The surface that the binder covered on its target, a nucleoside deaminase from Actinomycetes, consisted of a helix face bearing leucine, methionine and arginine side chains, together with several neighboring loops. The binder was a 71-residue miniprotein that lay against this patch mainly through its second helix. Every structure and binding outcome described here was computed, and none was measured.

Target sequence: MFSPRDALLLALDVAREGMELGEMPIGAVVFDDGRVLGRAYTQEQALGRRVVHADLQALLQADEALGFTRASGELTLAVNLEPCLMCMGAAITLGVSRVWFAEYATGTGPAGMRDWARSLT

Starting binder sequence: MSEEEKEAYKIAEEAGKKILEDGFSKEQAKILIKTYLRLLIPGLSPDMKIIVTIDDDGEIEIRIVPYDEDN

Predicted starting complex, target first:
Amino acid sequence: MFSPRDALLLALDVAREGMELGEMPIGAVVFDDGRVLGRAYTQEQALGRRVVHADLQALLQADEALGFTRASGELTLAVNLEPCLMCMGAAITLGVSRVWFAEYATGTGPAGMRDWARSLT
Amino acid sequence: MSEEEKEAYKIAEEAGKKILEDGFSKEQAKILIKTYLRLLIPGLSPDMKIIVTIDDDGEIEIRIVPYDEDN
Repeated sequence: MFSPRDALLLALDVAREGMELGEMPIGAVVFDDGRVLGRAYTQEQALGRRVVHADLQALLQADEALGFTRASGELTLAVNLEPCLMCMGAAITLGVSRVWFAEYATGTGPAGMRDWARSLT
Repeated sequence: MSEEEKEAYKIAEEAGKKILEDGFSKEQAKILIKTYLRLLIPGLSPDMKIIVTIDDDGEIEIRIVPYDEDN
């Protein structure tokens, strides 16, 4: 079982891997209990695609890892920057029950995407 | 300011300076600094905004202020 802090520090480690390759330092992990099912950094620059976000890629990896089974525990997405609307939709579809993030993506603060993210349980 | 908060500022600023010295952009450095501050400052209110300013000489200024919903 990851604590929120430990999960977000792992996401930050992933973010730094992408940063070494010229990406914005955004990283994500998806896990079930203590089992990491996906980990990815953003690859917009490397792949030349605007939607290849860290969260989305980690969720796709977790989806593949789960196959035809449901997560046995609380499926959790941890990402150092608040997920965009696209990535939140993917998380909901996969059955993520918790989203942990370190920093807000918008300048509007708690009135922005925060209420959206907190409603995912 | 608590000793844990002072240490968080130090860690975040050192990380930001290090990656700037390594040639990363100001935008990358700001994200990294804000993430460290959010993770390391105990009890930082979600109602507070972290503003990171990096000048042309690479000097880092960190301000933590209330969000302004009209901005």

Bearing the Ile31Trp substitution in its second helix, the first candidate was predicted to bind much less strongly than the starting design. Ile31 had rested against the target's Met24 and Pro25, whereas the variant could not be placed reliably. The indole was probably too bulky for this spot, and isoleucine stayed.

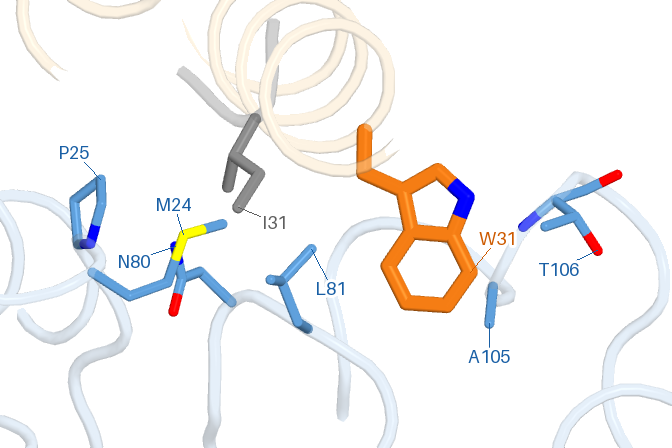
Ile31Trp is shown near target Met24, Pro25 and Leu81, with the old side chain gray, the new one orange and the target's residues blue. Dashes in these pictures mark polar contacts in a single prediction; the description keeps to bonds found in a majority of the models.

Relative to the best design so far, Lys49Ala did not appreciably alter the modelled association. This lysine, on the binder's first strand, had only grazed target Gly107, and alanine made no lasting contact. There was apparently little to lose, and the substitution was not kept.

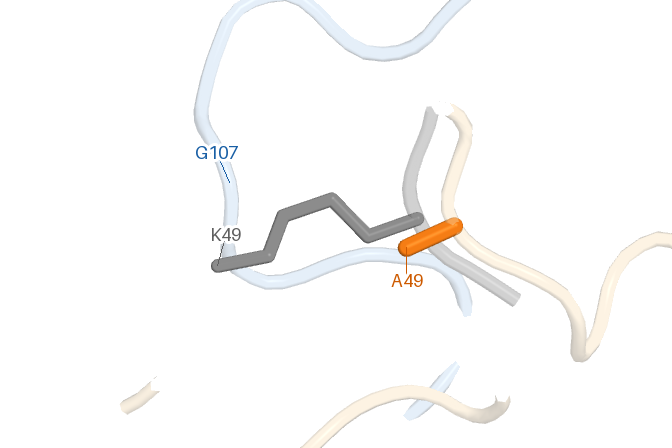
Lys49Ala is shown with target Gly107.

Candidate Gln28Arg showed a loss in predicted affinity. From the second helix, Gln28 had lain against the target's Met19, Met24 and Pro25 and hydrogen-bonded to the backbone of Glu23. Arginine gave no trustworthy binding geometry, perhaps because a longer, charged side chain could not fit that niche. Glutamine was retained.

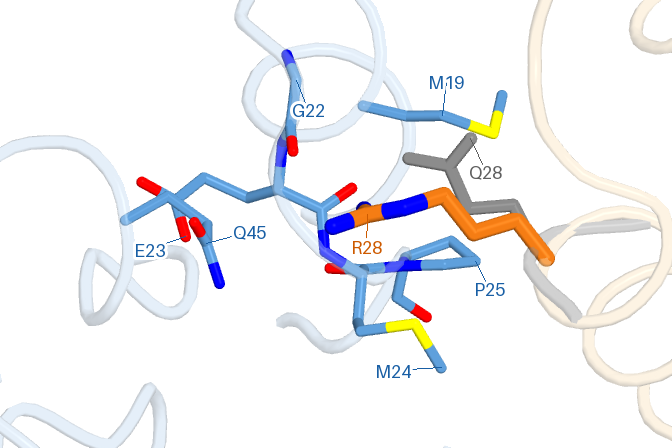
Gln28Arg is overlaid on the earlier design's pose, near target Met19, Glu23, Met24 and Pro25.

Once Pro46Arg was made in a binder loop, the candidate was expected to grip the target more tightly. Proline had merely brushed target Tyr104, Pro110 and Arg114. Arginine lay against Phe101 and Tyr104 and hydrogen-bonded to the target backbone at Phe101 and Ala102. Its length and its guanidinium donors plausibly suited a site offering both aromatic rings and backbone carbonyls. This became the best design so far.

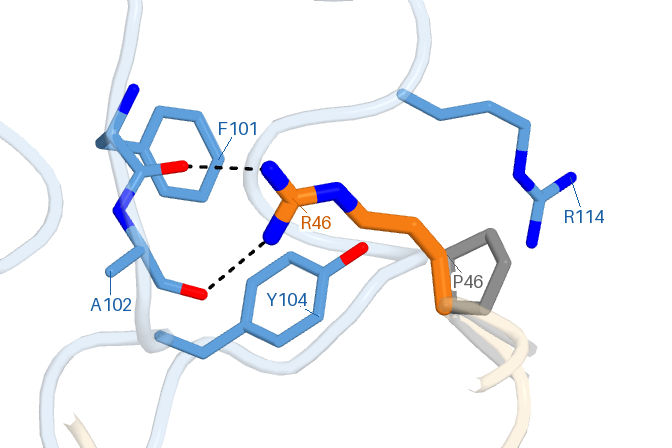
Pro46Arg is shown with target Phe101, Ala102, Tyr104 and Arg114.

Carrying Ile19Phe, Arg46Phe and Asp47Thr, the binder was predicted to bind less strongly. Phe19, in the first helix, added target Arg16 to the existing contact with Met19, while Thr47 gave up a faint touch on target Pro110. Phe46 still met the target's Phe101 and Tyr104 but could not form arginine's hydrogen bonds. Their loss was a plausible cause, though it was not tested alone, and all three substitutions were dropped.

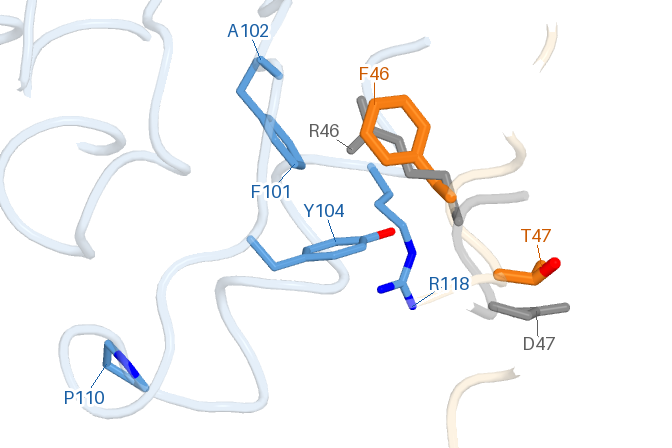
Arg46Phe and Asp47Thr are shown with target Phe101, Ala102, Tyr104 and Pro110.

Compared with the best design so far, Thr35Ser left the computed association about the same. Both residues, midway along the second helix, touched target Leu12 and hydrogen-bonded to Asn80, suggesting that threonine's methyl group was dispensable. The substitution was not adopted here.

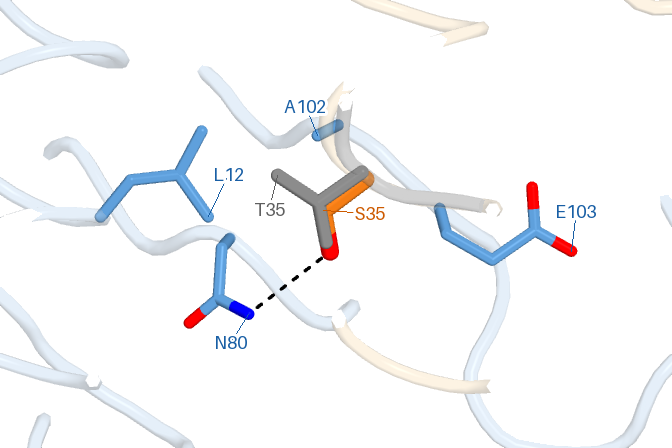
Thr35Ser is shown with target Leu12 and Asn80.

Candidate Leu32Phe brought essentially no change in predicted affinity. On the second helix, the ring kept leucine's contacts with target Met19 and Pro25 and also reached Leu12 and Arg16. Binder Asp22 gained a salt bridge to target Arg16, and binder Ile31 met target Leu81, but binder Thr35 lost its hydrogen bond to Asn80. Gains and losses may have cancelled, and leucine remained.

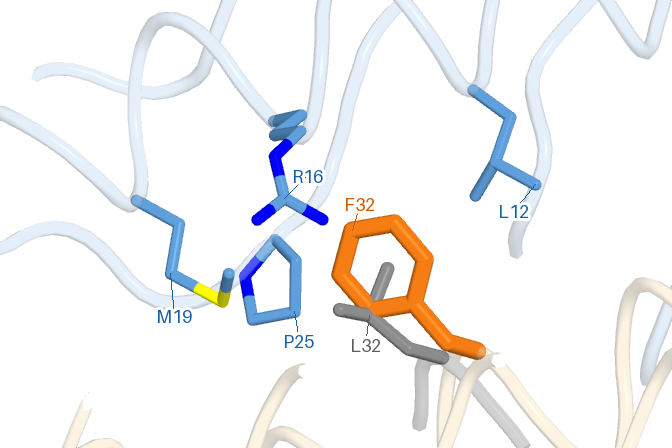
Leu32Phe is shown with target Leu12, Arg16, Met19 and Pro25.

With Leu32Thr, Arg46Ala and Met48Tyr in place, the binder was expected to hold on about as tightly as the best design so far. Thr32 kept only target Pro25, Ala46 lost arginine's contacts, and strand position 48 made no stable contact before or after. The binder also shifted, so that its Ala15 and Lys18 met target Met19 in place of its Phe24 and Gln28, with Lys18 hydrogen-bonding to the Met19 backbone. This rearrangement may have offset the missing arginine. The candidate was not carried forward.

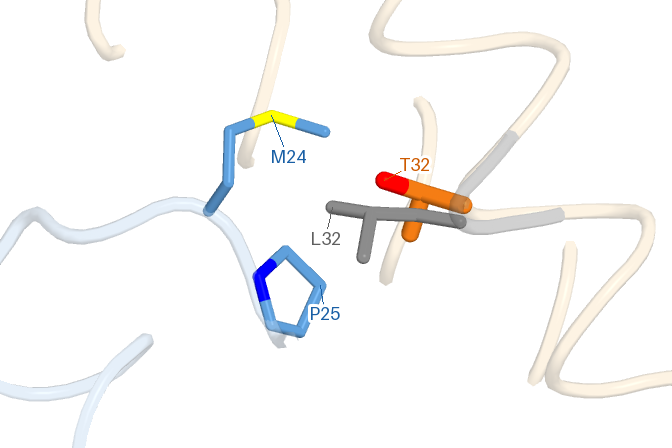
Leu32Thr is shown near target Met24 and Pro25, with the old binder overlaid on the new pose.

Bearing Gln28Glu, Thr35Ile and Arg46Pro, the binder was predicted to bind far less strongly. The replaced side chains had all hydrogen-bonded to the target: Gln28 to Glu23, Thr35 to Asn80, and Arg46 to Phe101 and Ala102. No dependable complex emerged, and the candidate was discarded. Disturbing these polar anchors together was probably too much, but the blame could not be divided among them.

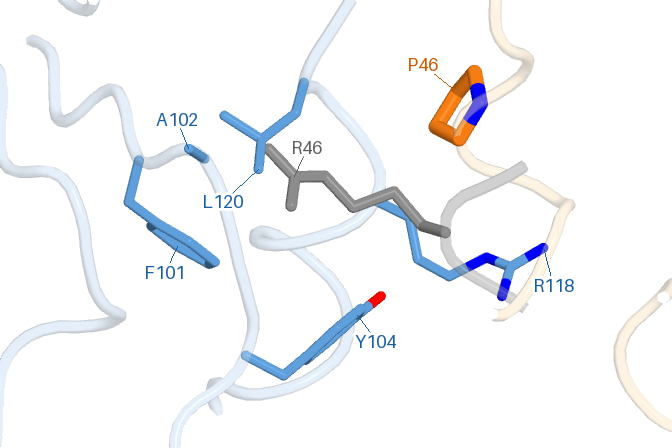
Arg46Pro is shown with target Phe101, Ala102 and Tyr104.

Relative to the best design so far, Arg38Tyr with Tyr67Ser greatly weakened the modelled association. Arg38, on the second helix, had touched target Ala102 and formed a salt bridge with Glu103, while Tyr67, in a binder loop, had covered target Tyr104, Gly109 and Pro110. The variant's placement was uncertain, so the lost charge, the lost ring or both could have been responsible. Neither substitution was kept.

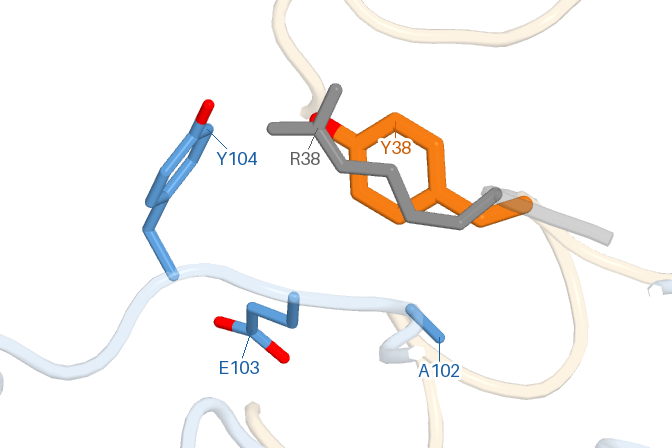
Arg38Tyr is shown with target Ala102, Glu103 and Tyr104.

The candidate combining Leu39Ile and Tyr67Phe showed a gain in predicted affinity. Ile39, on the second helix, kept target Leu8, Leu9 and Ala102 and exchanged a backbone hydrogen bond to Arg5 for packing against it. Phe67 retained tyrosine's partners and added target Gly107 and Thr108. Binder Leu32 meanwhile moved from target Met19 and Pro25 to Leu12 and Arg16, and binder Thr35 settled against Asn80. Closer nonpolar fit was a reasonable explanation for the pair, and both entered the best design so far.

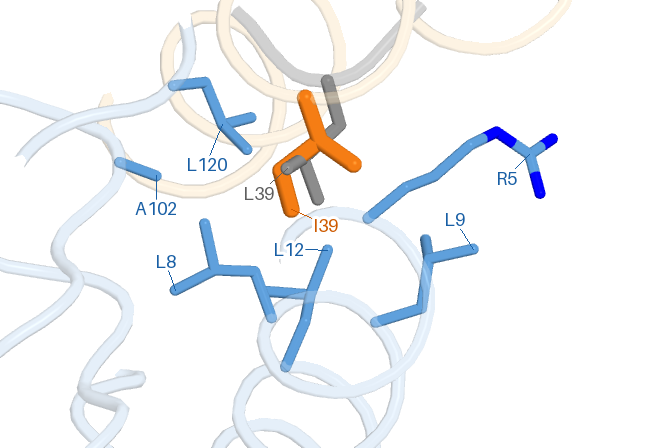
Leu39Ile is shown with target Arg5, Leu8, Leu9, Leu12 and Ala102.

Once Phe24His, Gln28Asn and Thr35Ser were made, the binder was expected to grip more tightly still. In the loop between the binder's helices, Phe24 had leaned on target Met19 and Glu20; histidine kept only Met19 but hydrogen-bonded to its backbone. The shorter Asn28 held target Met24 and Pro25 while giving up Met19 and the bond to Glu23. Ser35 preserved the Leu12 contact and the bond to Asn80. Since Thr35Ser alone had been neutral in an earlier background, the gain more likely involved position 24 or 28. All three were carried forward.

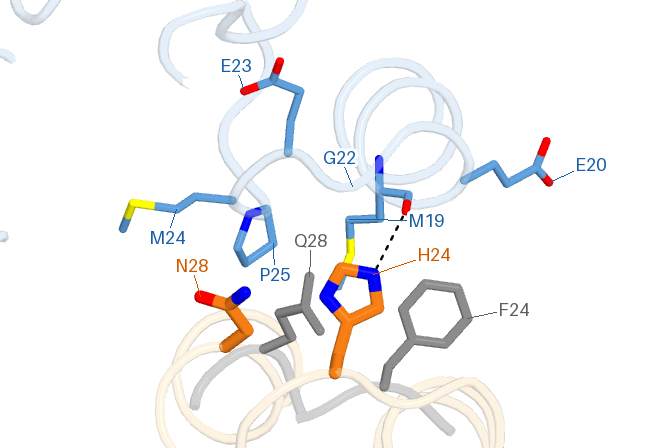
Gln28Asn and Phe24His are shown with target Met19, Glu20, Glu23, Met24 and Pro25.

With the Arg46Glu substitution, the binder was predicted to bind less strongly. Glutamate only skimmed target Tyr104 and Pro110, and its carboxylate could not donate the hydrogen bonds that arginine had made to the Phe101 and Ala102 backbone. Binder Asp22 also came near target Glu20, possibly adding repulsion. Arginine stayed.

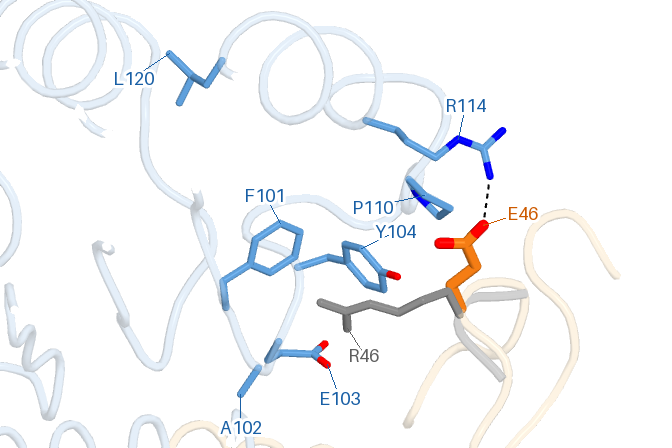
Arg46Glu is shown with target Phe101, Ala102, Tyr104 and Pro110.

Against the best design so far, Arg38Leu weakened the computed association. Leucine still touched target Ala102 and Glu103 but lost Tyr104 and the salt bridge. Binder Lys34 paired with Glu103 instead, yet binder Arg46 lost its hold on Phe101 and Ala102. Arg38 thus seemed to support neighboring contacts as well as its own, and it was retained.

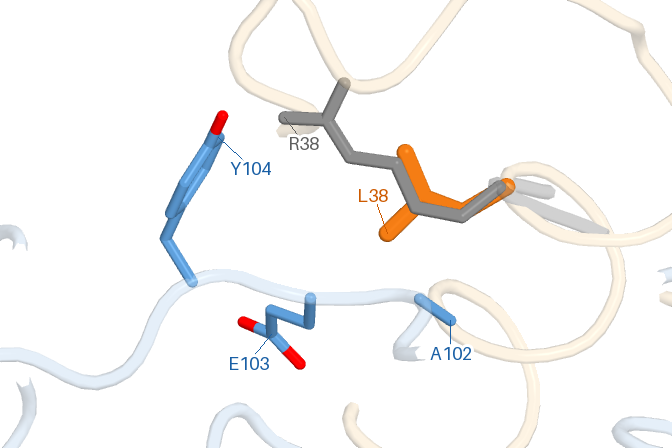
Arg38Leu is shown with target Ala102, Glu103 and Tyr104.

Candidate Ser35Leu showed a large loss in predicted affinity. Leucine contacted target Leu12 and Asn80 but had no hydroxyl to bond with the latter. The binder's Lys34, Arg38 and Arg46 also lost interactions along the target's Phe101 to Tyr104 stretch, as though the larger side chain had nudged the helix outward. Serine was kept.

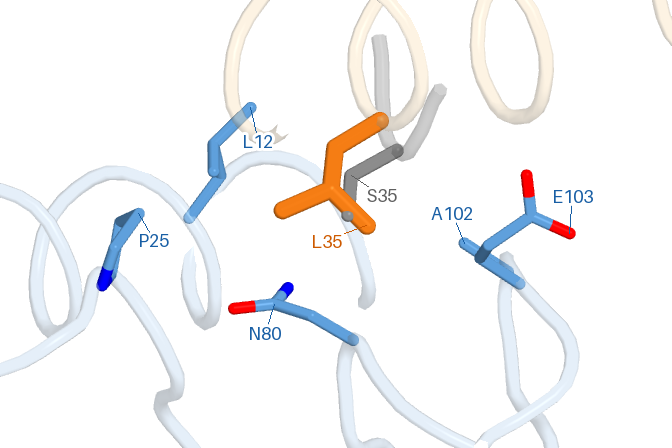
Ser35Leu is shown with target Leu12, Asn80, Ala102 and Glu103.

Once Ile39Tyr was made, the binder was expected to grip far more loosely. Isoleucine had nestled among target Arg5, Leu8, Leu9, Leu12 and Ala102. Tyrosine lost Leu8 and Ala102, while binder Tyr36 and Leu40 came off Leu9 and binder Ser35 came off Leu12. New hydrogen bonds to target Arg5, Glu20 and Asn80 apparently could not repay the packing disrupted by the large ring, and isoleucine remained.

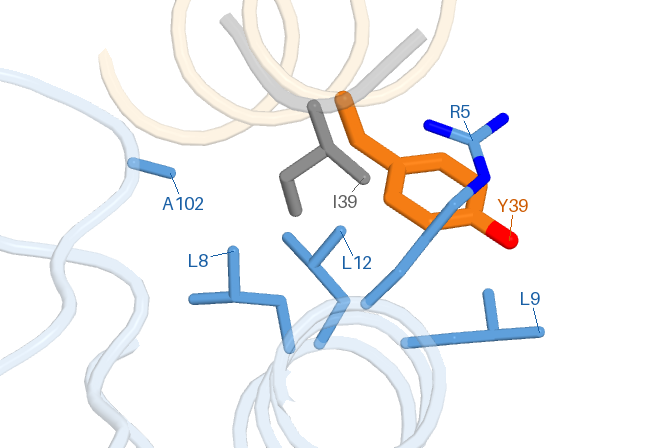
Ile39Tyr is shown with target Arg5, Leu8, Leu9, Leu12 and Ala102.

Bearing His24Lys, Ser35Thr and Phe67Glu, the binder was predicted to bind less strongly. Lys24 and Thr35 preserved their predecessors' interactions with target Met19, Leu12 and Asn80. Glu67, however, no longer engaged target Tyr104, Thr108, Gly109 or Pro110, and binder Leu40 lost Leu9. Replacing the ring with a charge was the likeliest cause, although no candidate isolated it. These substitutions were set aside.

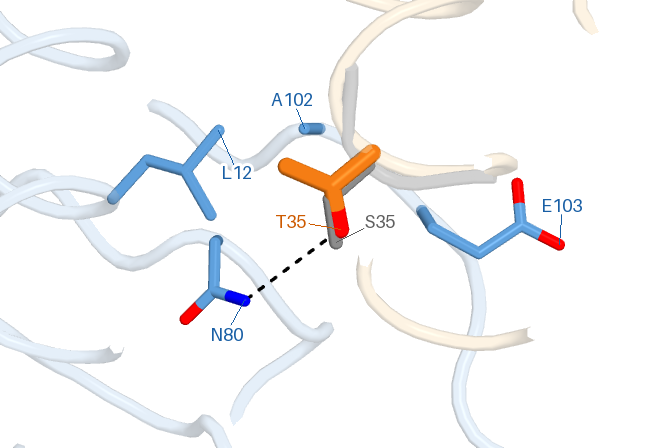
Ser35Thr is shown with target Leu12 and Asn80.

The best design overall carried Phe24His, Gln28Asn, Thr35Ser, Leu39Ile, Pro46Arg and Tyr67Phe. It was predicted to bind far better than the starting design, and its interface was modelled with confidence.

Final binder sequence: MSEEEKEAYKIAEEAGKKILEDGHSKENAKILIKSYLRILIPGLSRDMKIIVTIDDDGEIEIRIVPFDEDN

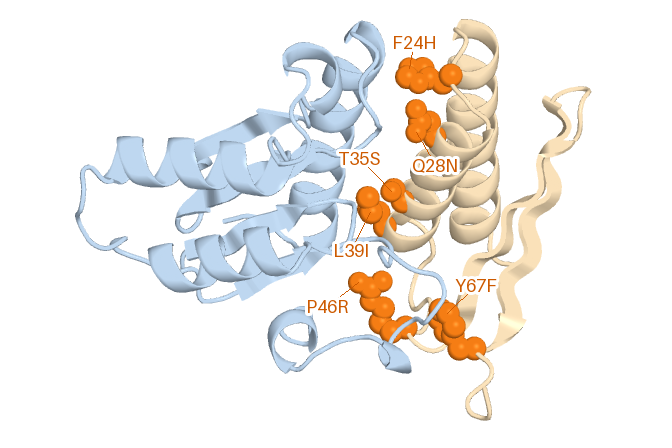
The final complex is shown with the target pale blue, the binder pale orange and the side chains that differ from the start as orange spheres.

Against this target, the predictions favored a closely fitted second helix. Binder position 39 did best with a branched aliphatic side chain among the target's leucines, position 35 with a small hydroxyl residue, serine or threonine, facing Asn80, and position 38 with arginine paired to Glu103. Near the target's Met24 and Pro25, they favored isoleucine at 31 and a neutral amide at 28, while position 32 was more tolerant.

In the binder's loops, the predictions favored arginine at 46 to reach the target backbone at Phe101 and Ala102, although a shifted pose managed without it. They also favored an aromatic ring at 67 over target Tyr104 and Pro110, and possibly a hydrogen-bond donor at 24 beside target Met19, though both lessons came only from combined substitutions. The choices to avoid, in these models, were large aromatics at 31 and 39, leucine at 35 or 38, arginine at 28, and acidic residues at 46 and probably 67.